Client: Which surface of the target does this nanobody cover? The target is the exodeoxyribonuclease VII small subunit from Oscillospiraceae.

Target: MRYNMSSELTIEELTAKLKSQLAKLEDNSIPLNEAMEVYREAAITLEQCYDSLDKAKGHLSDINEEIDKLRMKRDEL

Starting nanobody: EVQLVESGGGLVQPGGSLRLSCAASGVTFGNSIMGWFRQAPGKGREFVATHLAFLGVGRTNYADSVKGRFTISRDNAGNSVYLQMNSLRAEDTAVYYCLFITSLGRGRGELYPYWGQGTQVTVSS

Consultant: A largely hydrophobic helical face and an adjoining loop. The structures and binding effects here are model predictions, so experiments could disagree. Numbering runs sequentially along each chain, without an antibody scheme.

Client: The first round mutates G to S at position 58, R to Y at position 59 and S to A at position 103. In CDR2, G58 has no steady contact, while R59 hydrogen-bonds to the backbone of target L25, D27 and I30. S103, in CDR3, grazes target Y39 and A43. Would this hurt the predicted grip?

Consultant: No, predicted binding improves greatly, making this the current lead. Y59 packs against target N28, I30, L32 and A35 and bonds to the I30 and L32 backbone. The backbones of S58 and A103 bond to target N28 and Y39 respectively, and binder T60 also engages N28. Better anchoring on the loop plausibly helps, though no mutation is isolated.

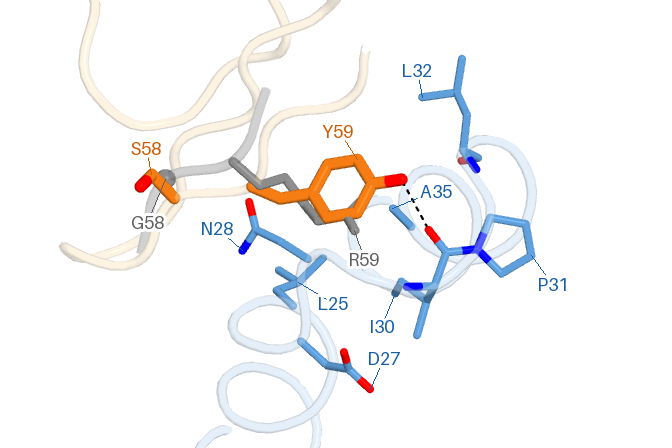
R to Y at position 59 and G to S at position 58 near target N28, I30 and L32, with old side chains gray, new ones orange and target residues blue. In every panel, a dashed line is a polar contact in that particular model; some don't hold up in repeat predictions, and the text doesn't count them.

Client: Next is L to A at position 55 and A to Q at position 103. L55 rests against target L18, L22 and L46, and A103 against Y39. Could the modelled hold tighten?

Consultant: No, a looser hold is predicted, in a different pose. A55 only brushes target L53, and Q103 lies against E47. Alanine is probably too short to fill the leucine patch.

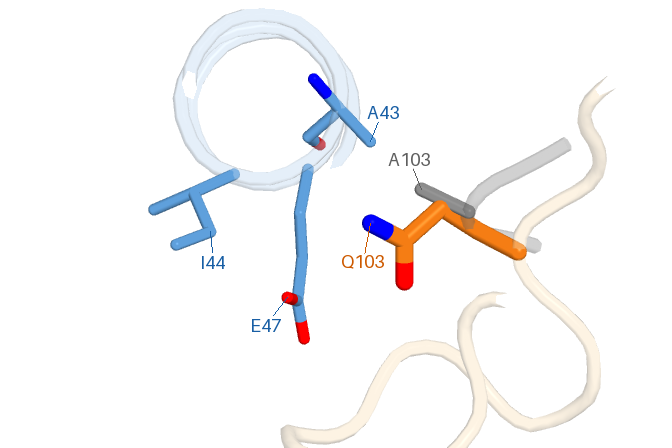
A to Q at position 103 near target A43, I44 and E47, with the old binder overlaid on the new pose.

Client: Gain, loss or no change from L to W at position 55 and L to I at position 104? L55 covers those target leucines, and L104 touches target A43.

Consultant: A predicted loss. The pose shifts, W55 meets target L53 and K57, and I104 has no steady partner. Tryptophan may be too bulky for the leucine patch.

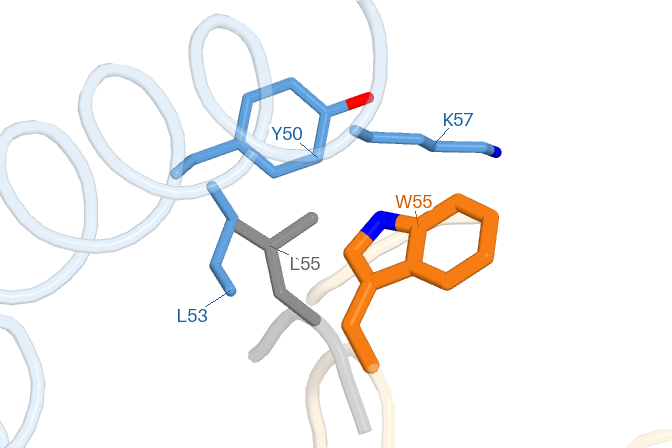
L to W at position 55 near target Y50, L53 and K57, with the old binder overlaid on the new pose.

Client: Consider N to V at position 31, I to L at position 33 and T to Y at position 50. N31 and I33, in CDR1, contact target Y39, and T50 touches target L32. Would binding be expected to rise or fall?

Consultant: It is predicted to fall sharply, and no reliable pose emerges. Tyrosine could crowd target L32, but the other mutations may share the blame.

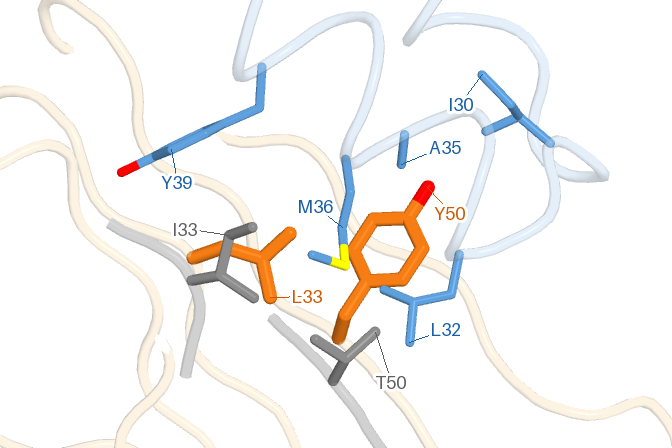
T to Y at position 50 and I to L at position 33 near target L32, M36 and Y39.

Client: Take L to M at position 52, I to S at position 101, G to N at position 107 and G to R at position 109. L52 packs against target L25, A35 and Y39, while the others skim the target. Would predicted binding stay the same?

Consultant: No, it is expected to decrease. In a different pose, M52 reaches target L18 and L46, S101 bonds to the Y39 backbone, and N107 and R109 find no lasting contact. Losing leucine's central fit may let the binder slip.

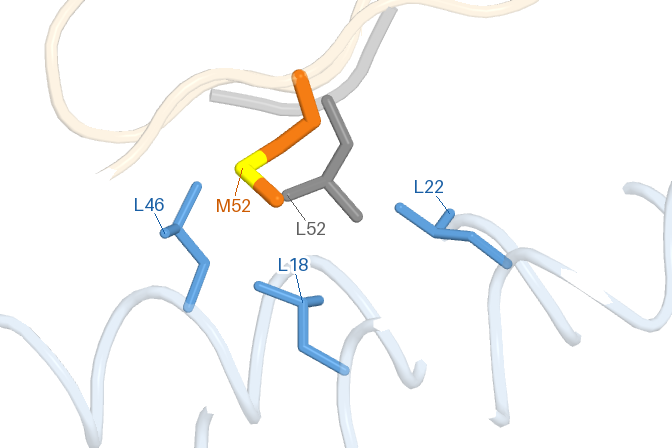
L to M at position 52 near target L18, L22 and L46, with the old binder overlaid on the new pose.

Client: What about L to F at position 52, A to V at position 53, Y to F at position 59 and A to P at position 103? L52 and A53 border target Y39, Y59 grips the target loop, and A103's backbone bonds to Y39. Is the predicted binder better or worse?

Consultant: Much worse in prediction, with no dependable placement. Proline lacks a backbone NH and phenylalanine lacks tyrosine's hydroxyl, so lost hydrogen bonds could contribute.

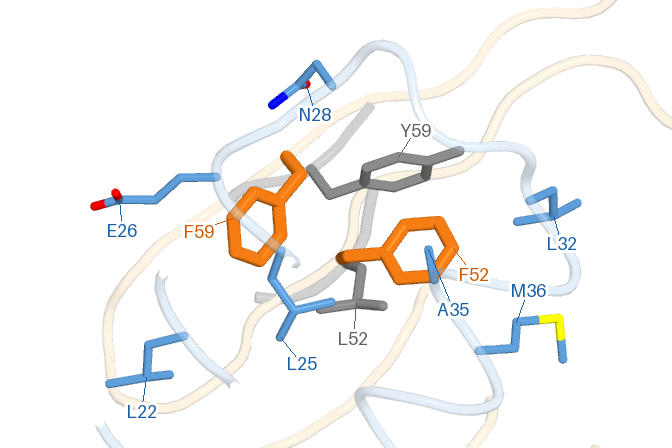
Y to F at position 59 and L to F at position 52, overlaid on the earlier pose near target L25, N28 and L32.

Client: Would Y to T at position 59 and A to L at position 103 be expected to hurt the grip? These residues contact the target's loop and Y39, respectively.

Consultant: Yes, modelled binding weakens. T59 touches only target I30, L103 moves to A43, and the bonds to N28 disappear. Binder R106 gains a salt bridge to target D51, which apparently cannot make up for the loosened loop.

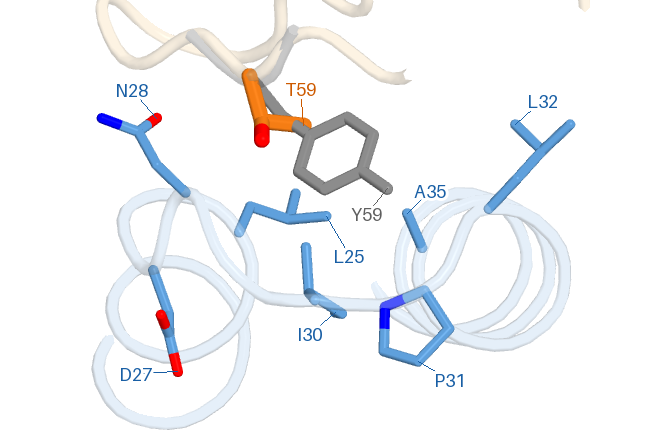
Y to T at position 59 near target N28, I30 and L32.

Client: Now I to V at position 33, T to V at position 50, T to M at position 102 and Y to R at position 112. I33 touches target Y39, T50 touches L32, T102 grazes Y39, and Y112 has no steady partner. Could the computed hold tighten?

Consultant: Yes, a tighter hold is predicted, and this becomes the current lead. V33 contacts both target M36 and Y39, and V50 keeps L32, while M102 and R112 add no contacts. Valine resembles threonine without the hydroxyl, which may suit the greasy L32, though credit cannot be divided.

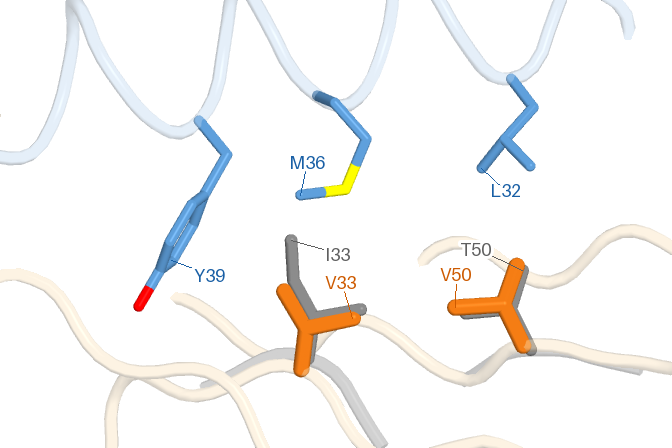
I to V at position 33 and T to V at position 50 near target L32, M36 and Y39.

Client: Gain, loss or no change from F to I at position 54 and Y to M at position 59? F54 lies among target L22, L25, Y39, A42, A43 and L46, and Y59 holds the loop.

Consultant: A large predicted loss, with no trustworthy pose. Removing both rings probably strips away too much packing.

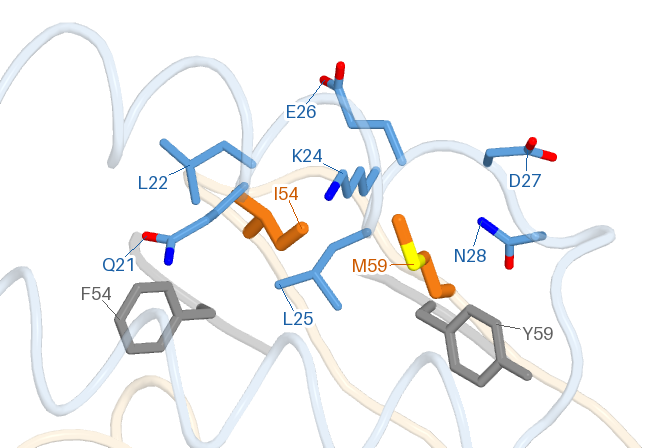
F to I at position 54 and Y to M at position 59, overlaid on the earlier pose near target L22, L25 and N28.

Client: Would R to A at position 106 and P to K at position 113 be expected to raise or lower predicted binding? R106 just reaches target E47, and P113 has no steady contact.

Consultant: They are predicted to raise it, so both enter the current lead. A106 still grazes target E47, K113 stays unpaired, and binder F54 loses target L25. These contacts do not explain the gain.

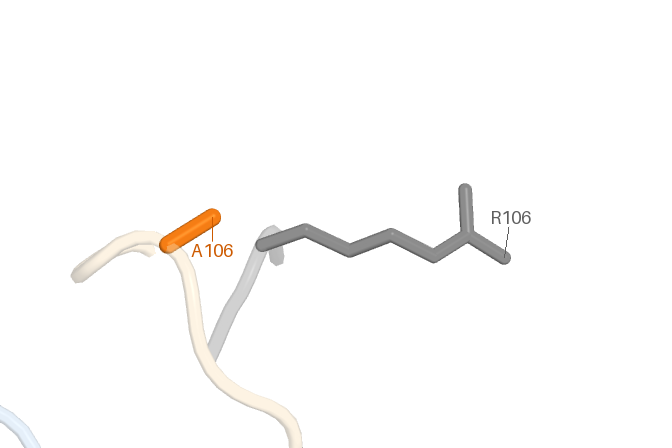
R to A at position 106, with no target residue close enough to draw.

Client: Suppose V to L at position 33, F to M at position 54 and S to H at position 58. V33 touches target M36 and Y39, F54 fills the hydrophobic patch, and S58 bonds to target N28. Would modelled binding stay the same?

Consultant: No, computed binding decreases. L33 loses target Y39, while M54 and H58 keep the same partners. Flexible methionine may fill the patch less snugly than a ring.

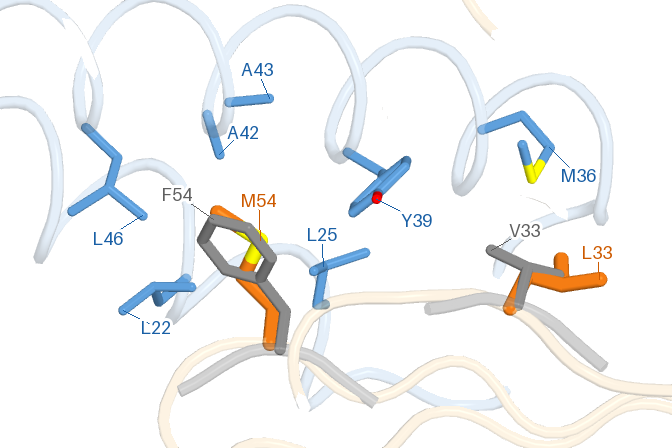
F to M at position 54 and V to L at position 33 near target L22, M36, Y39 and L46.

Client: Are S to V at position 32 and I to M at position 101 predicted to make a better or worse binder? S32 grazes target Y39, and I101 rests on M36.

Consultant: Worse, in prediction. Both keep their partners, while binder F54 regains target L25 and binder V57 loses target L22. The contacts offer no clear cause.

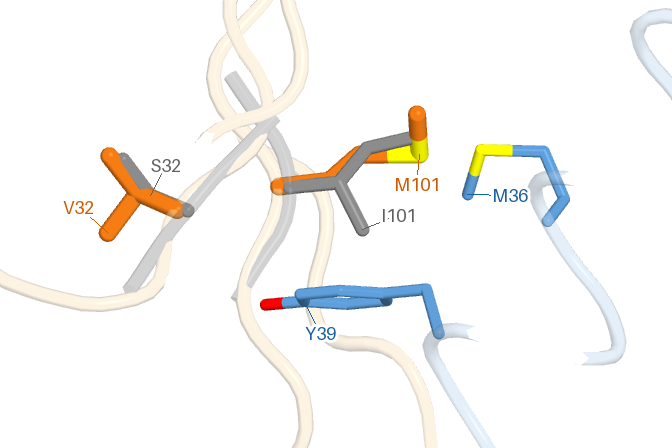
I to M at position 101 and S to V at position 32 near target M36 and Y39.

Client: Another round has V to W at position 50, F to W at position 54, Y to S at position 59 and R to M at position 108. V50 meets target L32, F54 the hydrophobic patch and Y59 the loop, while R108 skims I44. Would the modelled grip suffer?

Consultant: Yes, predicted binding weakens greatly, and the placement is uncertain. The tryptophans may overfill their sites, while serine probably leaves a gap.

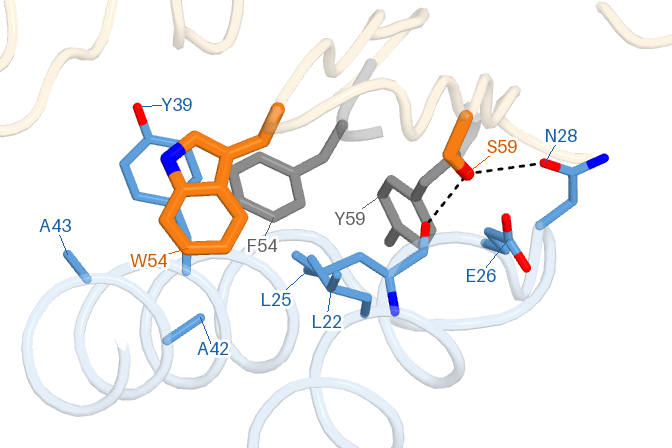
F to W at position 54 and Y to S at position 59 near target L22, L25, N28 and Y39.

Client: Could V to I at position 33, S to G at position 58 and Y to R at position 59, all starting residues, tighten the predicted hold? V33 contacts target M36 and Y39, and the others hold the loop.

Consultant: No, a looser hold is expected. I33 keeps both partners and R59 bonds to the backbone of target D27 and I30, but G58 and binder T60 release N28. That supports the value of the N28 anchor.

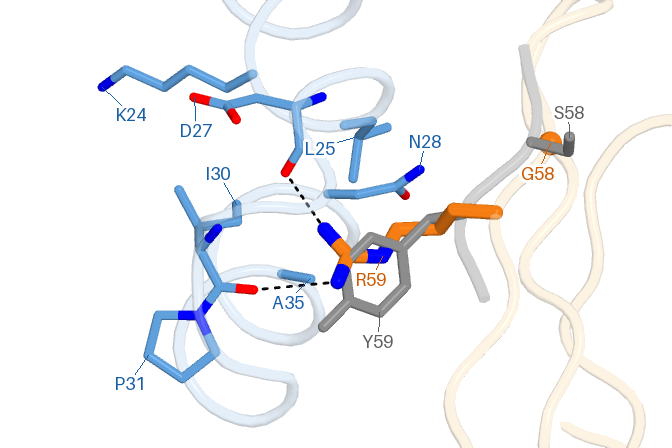
Y to R at position 59 and S to G at position 58 near target D27, N28 and I30.

Client: Gain, loss or no change from L to F at position 52, V to Y at position 57, and G to N at positions 105 and 107? L52 touches target L25, A35 and Y39, V57 touches L22, L25 and E26, and both glycines skim E47.

Consultant: A predicted loss. F52 moves toward target L32 and M36, Y57 toward A23, and both leave L25. The asparagines find no steady partner, and some bonds to target N28 vanish. The larger rings may displace CDR2.

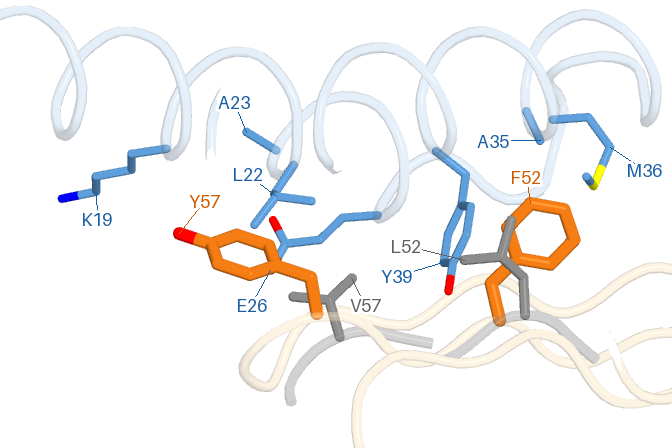
L to F at position 52 and V to Y at position 57 near target L22, E26, M36 and Y39.

Client: Take F to W at position 54, L to V at position 55, V to H at position 57 and G to Y at position 105. The CDR2 residues surround target L22, and G105 grazes E47. Would computed binding rise or fall?

Consultant: It is expected to fall steeply, with no convincing pose. Reshaping so much of CDR2 probably spoils its hydrophobic fit.

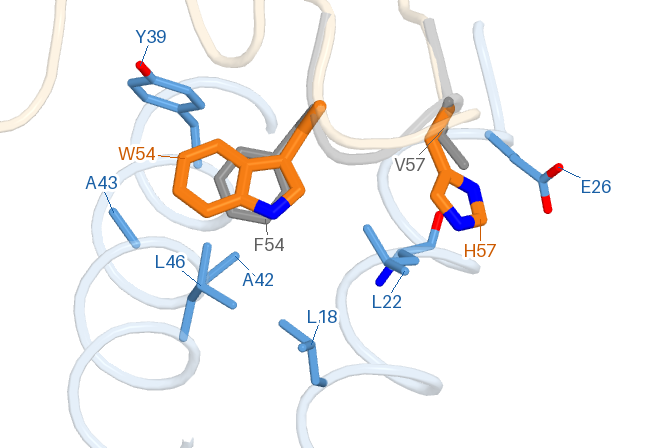
F to W at position 54 and V to H at position 57, overlaid on the earlier pose near target L22, E26 and Y39.

Client: With only S to N at position 58 and A to G at position 103, would binding be expected to stay the same? Their backbones bond to target N28 and Y39, respectively.

Consultant: No, a large decrease is predicted. Both bonds survive, so contacts do not account for it. Glycine might make CDR3 too flexible.

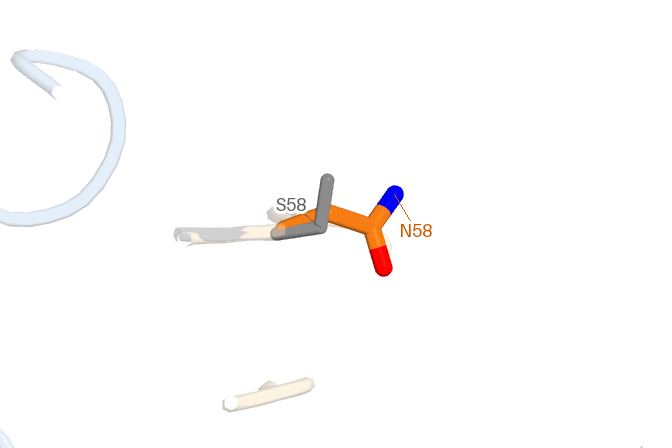
S to N at position 58, with no target residue close enough to draw.

Client: Are M to T at position 102 and G to P at position 105 expected to make a better or worse binder? They lightly touch target Y39 and E47, respectively.

Consultant: Neither; predicted binding stays comparable, and the current lead stands. Both contacts remain light, and binder A106 adds a backbone bond to target E47. These peripheral positions seem tolerant.

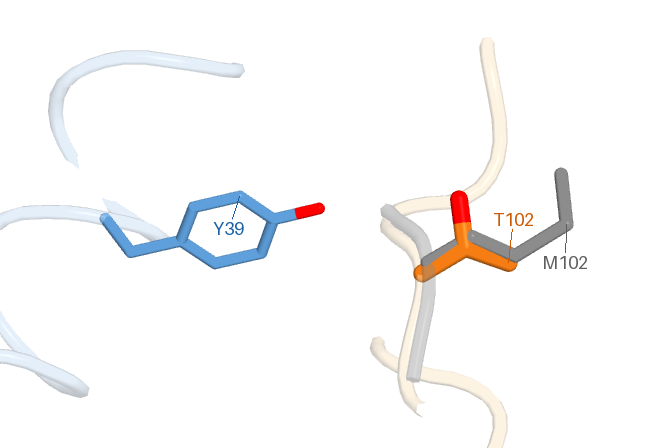
M to T at position 102 near target Y39.

Client: Which design is best overall, and what does this target want?

Consultant: The best combines rounds 1, 8 and 10. It is predicted to bind far better than the start, with moderate confidence in its interface.

Final nanobody: EVQLVESGGGLVQPGGSLRLSCAASGVTFGNSVMGWFRQAPGKGREFVAVHLAFLGVSYTNYADSVKGRFTISRDNAGNSVYLQMNSLRAEDTAVYYCLFIMALGAGRGELRKYWGQGTQVTVSS

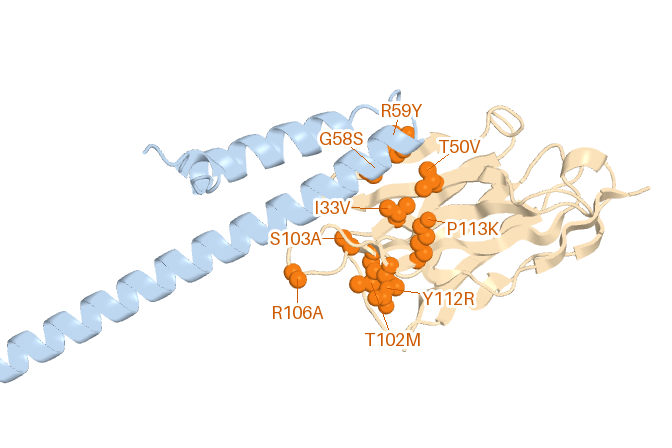
The final complex, with the target pale blue, the binder pale orange and side chains that differ from the start as orange spheres.

Consultant: The predictions favor a closely fitted hydrophobic CDR2, with binder L52, F54, L55 and V57 covering target L18, L22, L25, Y39 and L46. Beside them, binder Y59 supplies a ring and hydrogen bonds at the target loop, while S58 and T60 secure target N28. Compact valines at binder positions 33 and 50 suit target M36 and L32, and alanine at position 103 sits well against target Y39.

They disfavor replacing the rings at binder positions 54 and 59, adding bulk at 50, 52 or 57, and resizing 55 or 103. Because the mutations come in groups, each preference remains an inference.